A phenylalanine on a beta strand sat at the heart of this site on a GIY-YIG domain-containing protein, with several glutamates and the chain's lysine-rich tail nearby. The binder was a nanobody, which approached with its three loops, CDR1, CDR2 and CDR3.

Target sequence: MNYVYILKCEDETLYTGWTNDLEKRFKAHKEGKGAKYTRGRGPLELVYFEEYEEKSLALKREYEIKKMKRADKLKLIEKKK

Starting nanobody: QLQLVESGGGLVQAGGSMRLSCAASGTITNYNVGWHRQAPGKQRELVARIMLDSPRYDDSVKGRFTISRDNTKNTVYLQMNSLKVEDTAVYYCAAYRFILSGGGPKETQYWGQGTQVTVSS

Here is the predicted structure of the unmutated complex.
């Protein structure tokens, strides 16, 4: 399975990523072993994810989400229960 | 098929505490698991949900309720503190998964049978 996810940092910034193992990746972020962007940004919250059978679709979606303005990312987070 | 069984409900005085359990018949790691409640004459409403170990709460229960998950036991808990008469309801566990593919979306949702929580004044 392929996951596209959004983390919310303590300073309210949003980080978008892709992984094939969401649980392992999120644990790595919390331990400071994730992306350079998320290191030292305090407690991280997993606020959104999408699950894809195909890697190519997940990578396209990751790119689309990364290009979104913050307001559009927040709408995406709010709509997903 | 995934089966969900709630337990831990009952009668409690206002101000009291209670812990609900939702035991799953299989792995719930990739599911969004939530607690919903339905009071008499009202629609079912989401109370809390957990994605991996990241919880979210309805405003009416923030600071009073805590959702948690133990994947080794395939169980989700709802710790309810400072209970109010307004918290009286049947509480349902739900597991939700949404998968996207080239062939279209696959949406899966399972519900438990519910457990009654009654808060007396």
């Amino acid at each position: 399975m392929n996951y596209v996810y959004i983390l919310k940092c303590e300073d309210e910034t949003l980080y978008t990523g892709w992984t094939n193992d969401l649980e392992k990746r999120f644990k790595a972020h919390k331990e400071g072993k994730g992306a350079k962007y998320t290191r030292g940004r305090g407690p991280l919250e997993l606020v959104y994810f999408e699950e894809y059978e195909e890697k190519s679709l997940a990578l396209k979606r990751e790119y689309e989400i990364k290009k979104m303005k913050r307001a559009d990312k927040l709408k995406l987070i709010e709509k997903k229960k | 098929q995934l089966q969900l069984v709630e337990s831990g409900g009952g009668l409690v005085q206002a101000g009291g505490s209670m812990r609900l359990s939702c035991a799953a018949s299989g792995t719930i790691t990739n599911y969004n698991v939530g607690w919903h409640r339905q009071a008499p004459g009202k629609q079912r409403e989401l109370v809390a949900r957990i994605m991996l170990d990241s919880p979210r709460y309805d405003d009416s229960v923030k600071g009073r309720f805590t959702i948690s998950r133990d994947n080794t036991k395939n169980t989700v808990y709802l710790q309810m503190n400072s209970l109010k008469v307004e918290d009286t309801a049947v509480y349902y566990c739900a597991a939700y998964r949404f998968i996207l593919s080239g062939g279209g979306p696959k949406e899966t949702q399972y519900w438990g049978q519910g457990t009654q929580v009654t808060v007396s004044s």

Every structure and effect described here was computed rather than measured, with outcomes resting on a model's assessment of the predicted interface. Residues are numbered sequentially along each chain, not by an antibody scheme. Each candidate was built from and compared with the best design so far, called the template.

The first candidate carried M51R in CDR2, where methionine lay against the target's Leu46 and Phe49. M51R likely favored complex formation, and it entered the template. Arginine stayed against Phe49 and hydrogen-bonded to its backbone, suggesting a use for a long side chain tipped with hydrogen-bond donors. The pose also shifted, and binder Asp53 lost its salt bridge to target Lys30.

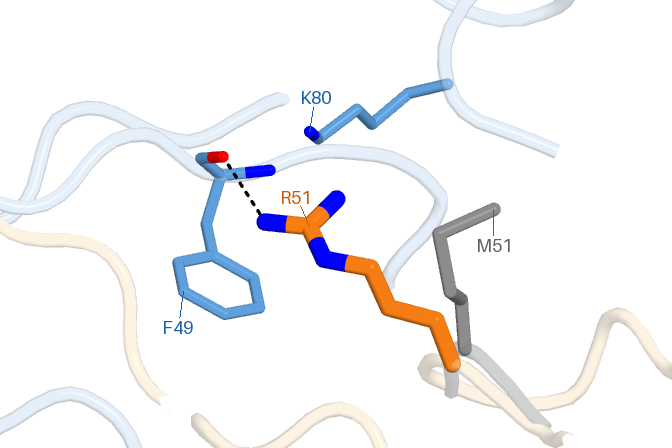
M51R near target Phe49 and Lys80, with the old binder laid onto the new pose, the old side chain gray, the new one orange and target residues blue. Dashes in these pictures mark polar contacts in a single prediction; the text counts only contacts that most of the models share.

In CDR3, R97Q replaced an arginine that formed a salt bridge with the target's Glu51. Predicted binding by this variant resembled that of the template, which was kept. Glutamine hydrogen-bonded to the same glutamate, so a neutral polar contact could apparently stand in for the charged one.

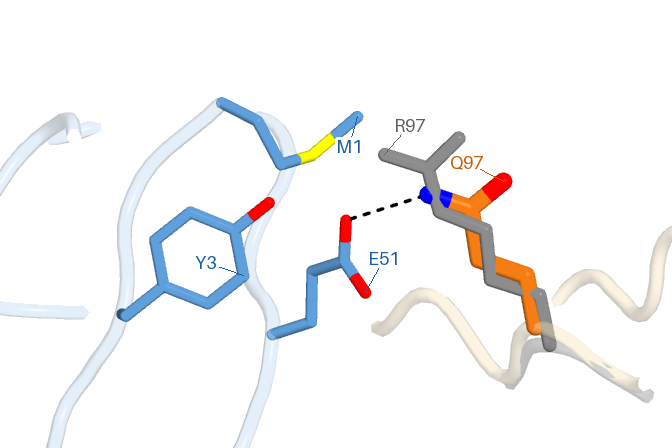
R97Q with target Met1, Tyr3 and Glu51.

Two changes were made together: N32V in CDR1, where asparagine had no steady target contact, and F98H in CDR3, where phenylalanine grazed the target's Glu51. The predicted outcome was an improvement, and both were carried forward. Valine also lacked a steady partner, and histidine only brushed target Glu51 and Lys80. Elsewhere, binder Arg51 gained a hydrogen bond to the target's Lys80 backbone, and binder Ser101 one to Glu54. The benefit may have been indirect, and neither change could be credited alone.

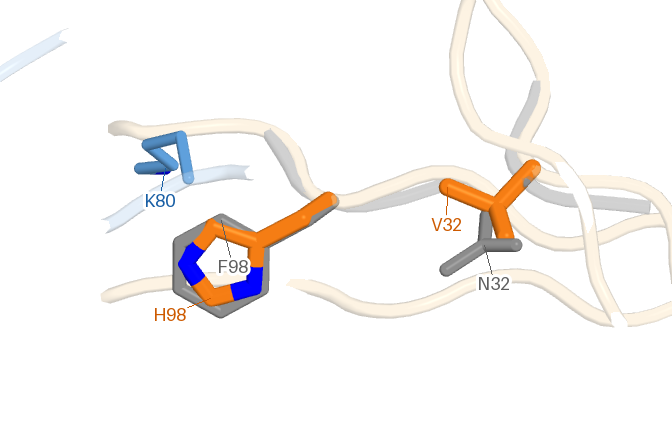
F98H and N32V with target Lys80.

The next candidate combined L52I and L100Y. Binder Leu52 rested on the target stretch from Leu46 to Phe49, while binder Leu100 touched Tyr52 and paired its backbone with those of target Glu51 and Glu53. Together the changes likely disfavored complex formation, and the template stood. Isoleucine touched target Leu22 and Leu46 but left the rest of that stretch; tyrosine kept the old contacts and added target Glu50. Lost CDR2 packing may have contributed, though this pair could not assign blame.

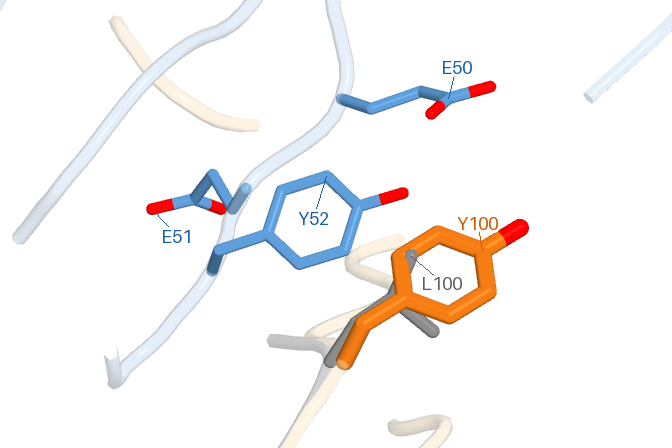
L100Y with target Glu50, Glu51 and Tyr52.

R49Y and R51E replaced two CDR2 arginines that hydrogen-bonded to the target's backbone, Arg49 at Lys81 and Arg51 at Phe49 and Lys80. Predicted binding by this variant trailed far behind the template's, and it was dropped. The model could not place it reliably, so no new contacts could be read. Losing two positively charged donors at once was a plausible cause.

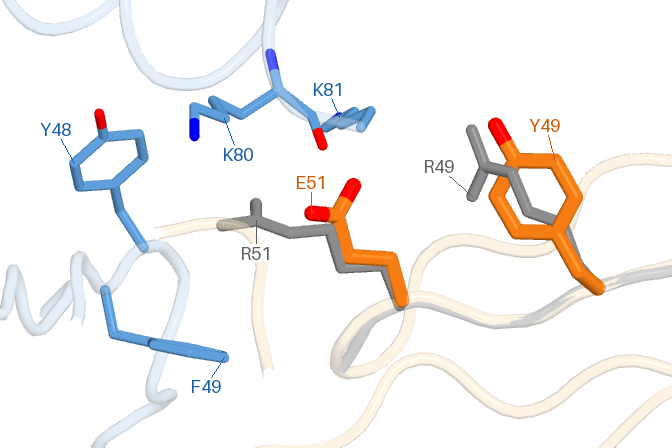
R51E and R49Y, with the variant laid onto the earlier design's pose, beside target Tyr48, Phe49, Lys80 and Lys81.

Two changes were made in CDR3: H98T and L100Y. Histidine had skimmed the target's Glu51 and Lys80, and leucine had lain against Tyr52 while pairing with the target's backbone. The computed outcome was an improvement, and both joined the template. Threonine hardly reached Glu51, while tyrosine kept the pairing and again added target Glu50. Near the target's tail, binder Val32 met Lys81, binder framework residue Leu46 met Lys80, and binder Arg49 bonded to the Ile77 backbone. This wider contact may explain the pair's gain.

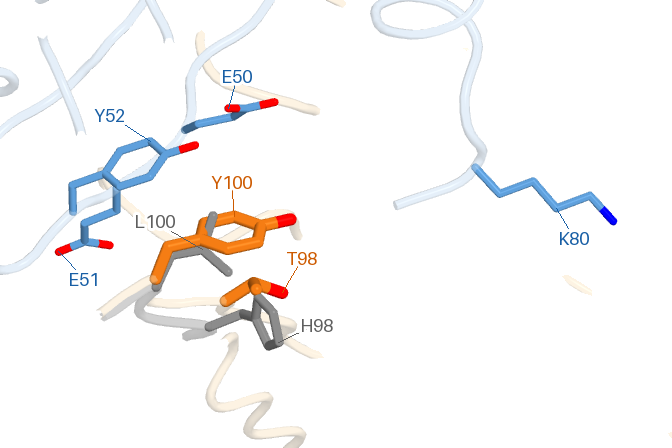
L100Y and H98T with target Glu50, Glu51, Tyr52 and Lys80.

G102S altered a CDR3 glycine that only grazed the target's Glu54 and Leu57. The change likely favored complex formation and was adopted. Serine touched the same residues just as lightly, so the contacts did not explain the result. Being less flexible than glycine, it may have steadied the loop.

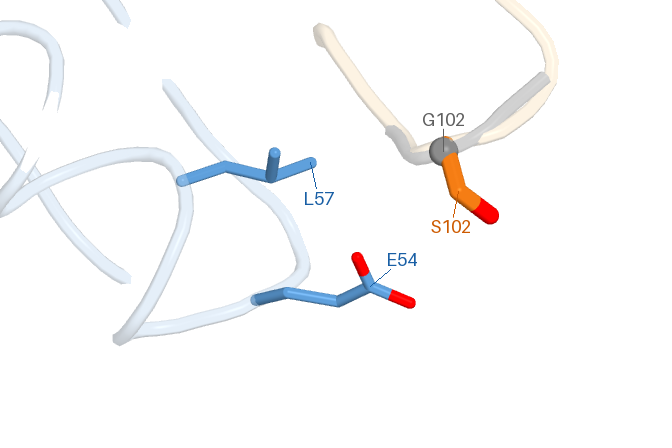
G102S with target Glu54 and Leu57.

R51E was then tried alone. By now binder Arg51 lay against the target's Tyr48 and Phe49 and hydrogen-bonded to the backbones of Ile77, Lys79 and Lys81. Modelled binding by the variant fell far short of the template's, so arginine stayed. Glutamate bonded to the target's Phe49 backbone and formed a salt bridge with Lys80, but binder Arg49 lost its bonds to Ile77 and Lys79. A helix ends in exposed carbonyl oxygens, to which arginine can donate hydrogen bonds and glutamate cannot. That probably mattered more than matching the charge of the lysines.

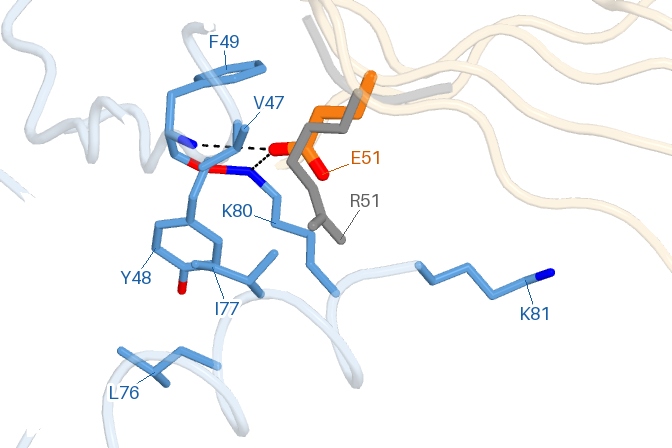
R51E with target Tyr48, Phe49, Ile77, Lys80 and Lys81.

Another pair of changes followed: R51L, at the same arginine bridging the target's strand and tail, and S101G, at a CDR3 serine resting on target Glu53. The predicted outcome was a steep decline, and neither was kept. In a shifted pose, leucine touched target Leu46, Tyr48 and Phe49 without bonding to the tail, and glycine only skimmed Glu53 and Leu57. Lost hydrogen bonds, a looser loop or both could have been responsible.

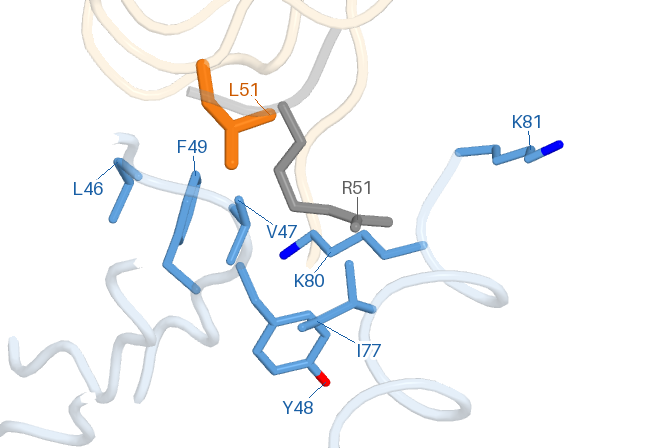
R51L with target Leu46, Tyr48, Phe49, Ile77 and Lys81.

R51E was also paired with L52I, replacing the tail-bonded arginine and a leucine that touched the target's Leu46, Tyr48 and Phe49. The pair likely disfavored complex formation strongly and was set aside. Glutamate formed a salt bridge with target Lys80, isoleucine lost Tyr48, and binder Arg49 again let go of Ile77 and Lys79. Given its effect alone, R51E was probably enough to account for this.

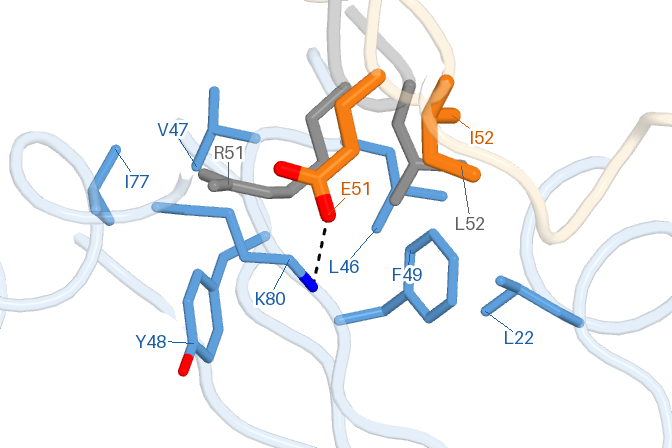
R51E and L52I with target Leu46, Tyr48, Phe49, Ile77 and Lys80.

Next came D53L and S101I. In CDR2, Asp53 lay against the target's Phe26 and Glu45, had regained its salt bridge with Lys30, and hydrogen-bonded to the target's Leu46 backbone; binder Ser101 touched target Glu53. Predicted binding by this variant was far below that of the template, which remained. Leucine merely brushed Glu45, whereas isoleucine kept the Glu53 contact. Loss of the aspartate's polar network seemed the likelier cause, although the changes were not separated.

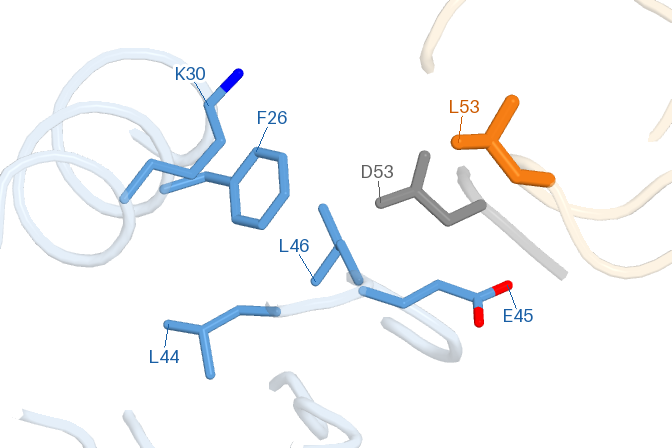
D53L with target Phe26, Lys30, Glu45 and Leu46.

Two changes were made in CDR2: L52I, where leucine touched the target's Leu46, Tyr48 and Phe49, and S54N, where serine touched Val47. The computed outcome was essentially no change, and the template was retained. Isoleucine kept target Leu46 and Phe49, and asparagine kept Val47. Enough of the hydrophobic packing apparently survived these conservative swaps.

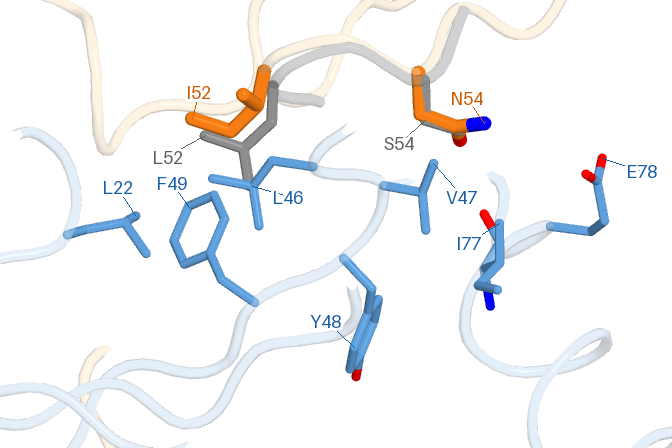
L52I and S54N with target Leu46, Val47, Tyr48 and Phe49.

R51M put the starting methionine in place of the arginine that touched the target's Tyr48 and Phe49 and bonded to its tail. The change likely disfavored complex formation and was not adopted. Methionine lay along target Leu46 through Phe49 but made no bonds to the tail, and binder Arg49 lost contacts there too. Extra hydrophobic packing seemed unable to replace those hydrogen bonds.

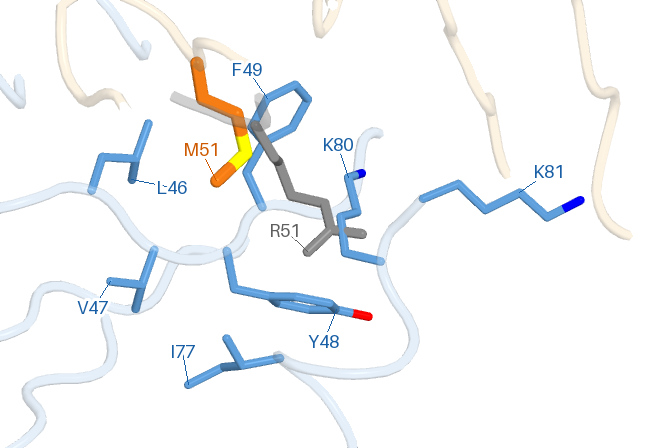
R51M with target Leu46, Val47, Tyr48, Phe49 and Ile77.

Y100S replaced the CDR3 tyrosine that leaned on the target's Tyr52 and paired with the backbones of Glu51 and Glu53. Predicted binding by the variant lagged far behind the template's, so tyrosine stayed. Serine kept the same partners, but binder Arg49 lost its bonds to target Ile77, Lys79 and Lys80. Backbone pairing alone was apparently insufficient, and a bulky side chain may have buried more surface and steadied the wider interface.

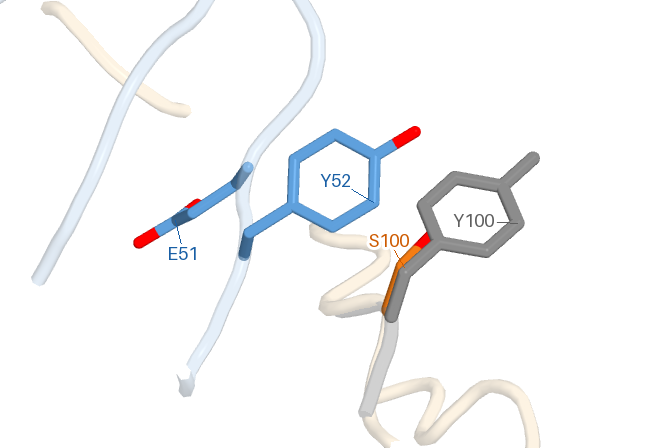
Y100S with target Glu51 and Tyr52.

A change was made next door: I99F, where isoleucine sat against the target's Met1, Glu51 and Glu53. The predicted outcome was a large decline, and the template held. Phenylalanine touched the same three residues, but the pose moved and distant contacts changed, with binder Thr29 leaving target Leu22. The ring probably did not fit the space without displacing the nanobody.

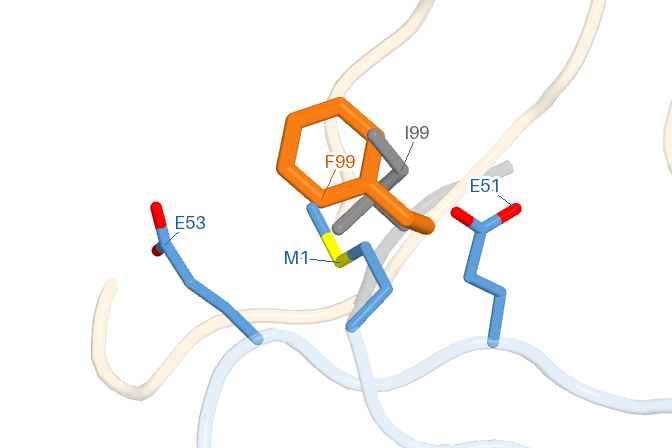
I99F with target Met1, Glu51 and Glu53.

S102R changed the CDR3 serine that lightly touched the target's Glu54 and Leu57. It likely left complex formation about the same and was not carried forward. Arginine formed a salt bridge with Glu54. At an exposed edge, such a bridge may only repay the cost of shedding water and ordering a long side chain.

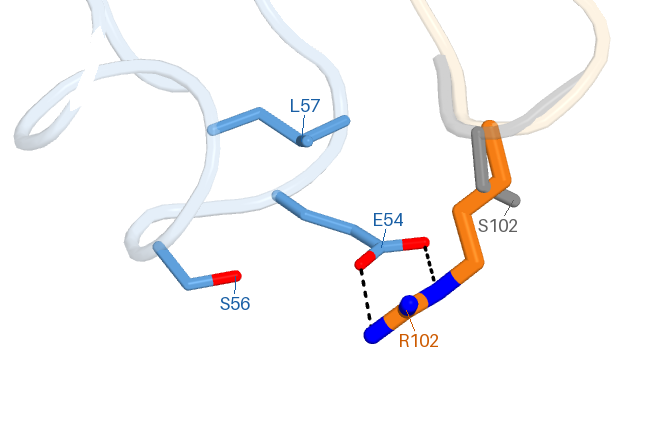
S102R with target Glu54, Ser56 and Leu57.

I99R put a positive charge where binder Ile99 met the target's Met1, Glu51 and Glu53. Modelled binding by this variant trailed the template's by a wide margin, and isoleucine stayed. Arginine touched only Glu51 and made no salt bridge. Despite its acidic neighbors, this position seemed to call for compact nonpolar packing.

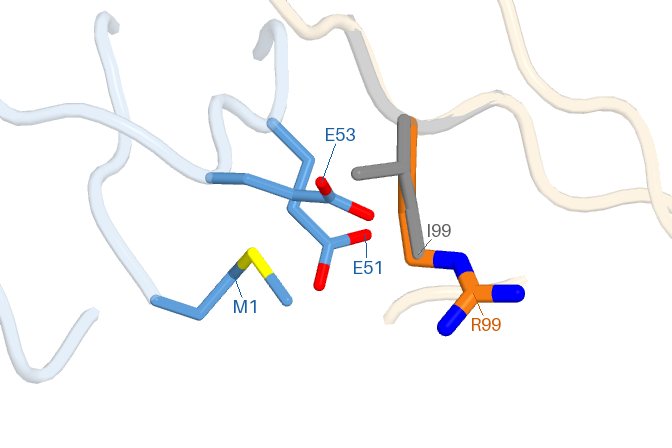
I99R with target Met1, Glu51 and Glu53.

A single change was made in CDR3: T98H, restoring histidine where threonine grazed the target's Glu51. The predicted outcome was a decline, so threonine was kept. Histidine touched Glu51 just as faintly, but binder Arg49 lost bonds to target Ile77 and Lys80. This isolated a benefit of threonine that its own contacts did not explain, perhaps an effect on loop shape.

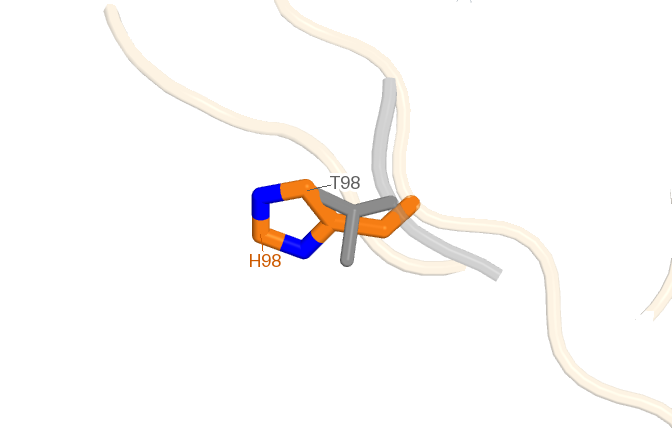
T98H, with no target residue close enough to be drawn.

The best design overall was the template reached with G102S. It carried N32V, M51R, F98T, L100Y and G102S, had a confidently modelled interface, and ranked far above the start in predicted binding.

Final nanobody: QLQLVESGGGLVQAGGSMRLSCAASGTITNYVVGWHRQAPGKQRELVARIRLDSPRYDDSVKGRFTISRDNTKNTVYLQMNSLKVEDTAVYYCAAYRTIYSSGGPKETQYWGQGTQVTVSS

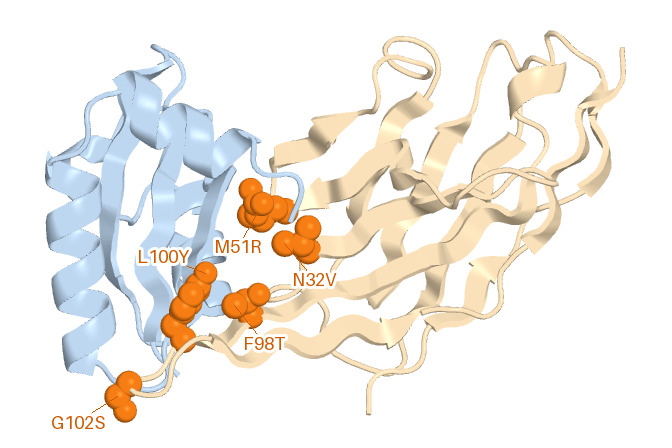
The whole final complex, with the target pale blue, the binder pale orange and side chains that differ from the start as orange spheres.

The predictions favored a binder that held both the target's strand and the end of its last helix. In CDR2, that meant arginines at 49 and 51 donating hydrogen bonds to the target's backbone between Ile77 and Lys81, with the clearest evidence for Arg51. Beside them, it meant an aliphatic residue at 52 against target Leu46 and Phe49, and probably aspartate at 53 facing target Lys30. In CDR3, the predictions favored compact, nonpolar isoleucine at 99 and a bulky residue such as tyrosine at 100, its backbone paired with target Glu51 and Glu53. Threonine was preferred to histidine at 98 and serine to glycine at 102, though neither made much contact, while glutamine at 97 and arginine at 102 were tolerated.

The predictions argued against glutamate or a purely hydrophobic residue at binder position 51, phenylalanine or arginine at 99, and a side chain as small as serine at 100. Placing an opposite charge beside a target lysine or glutamate was not enough to improve predicted binding; backbone hydrogen bonds and side-chain fit appeared to count for more.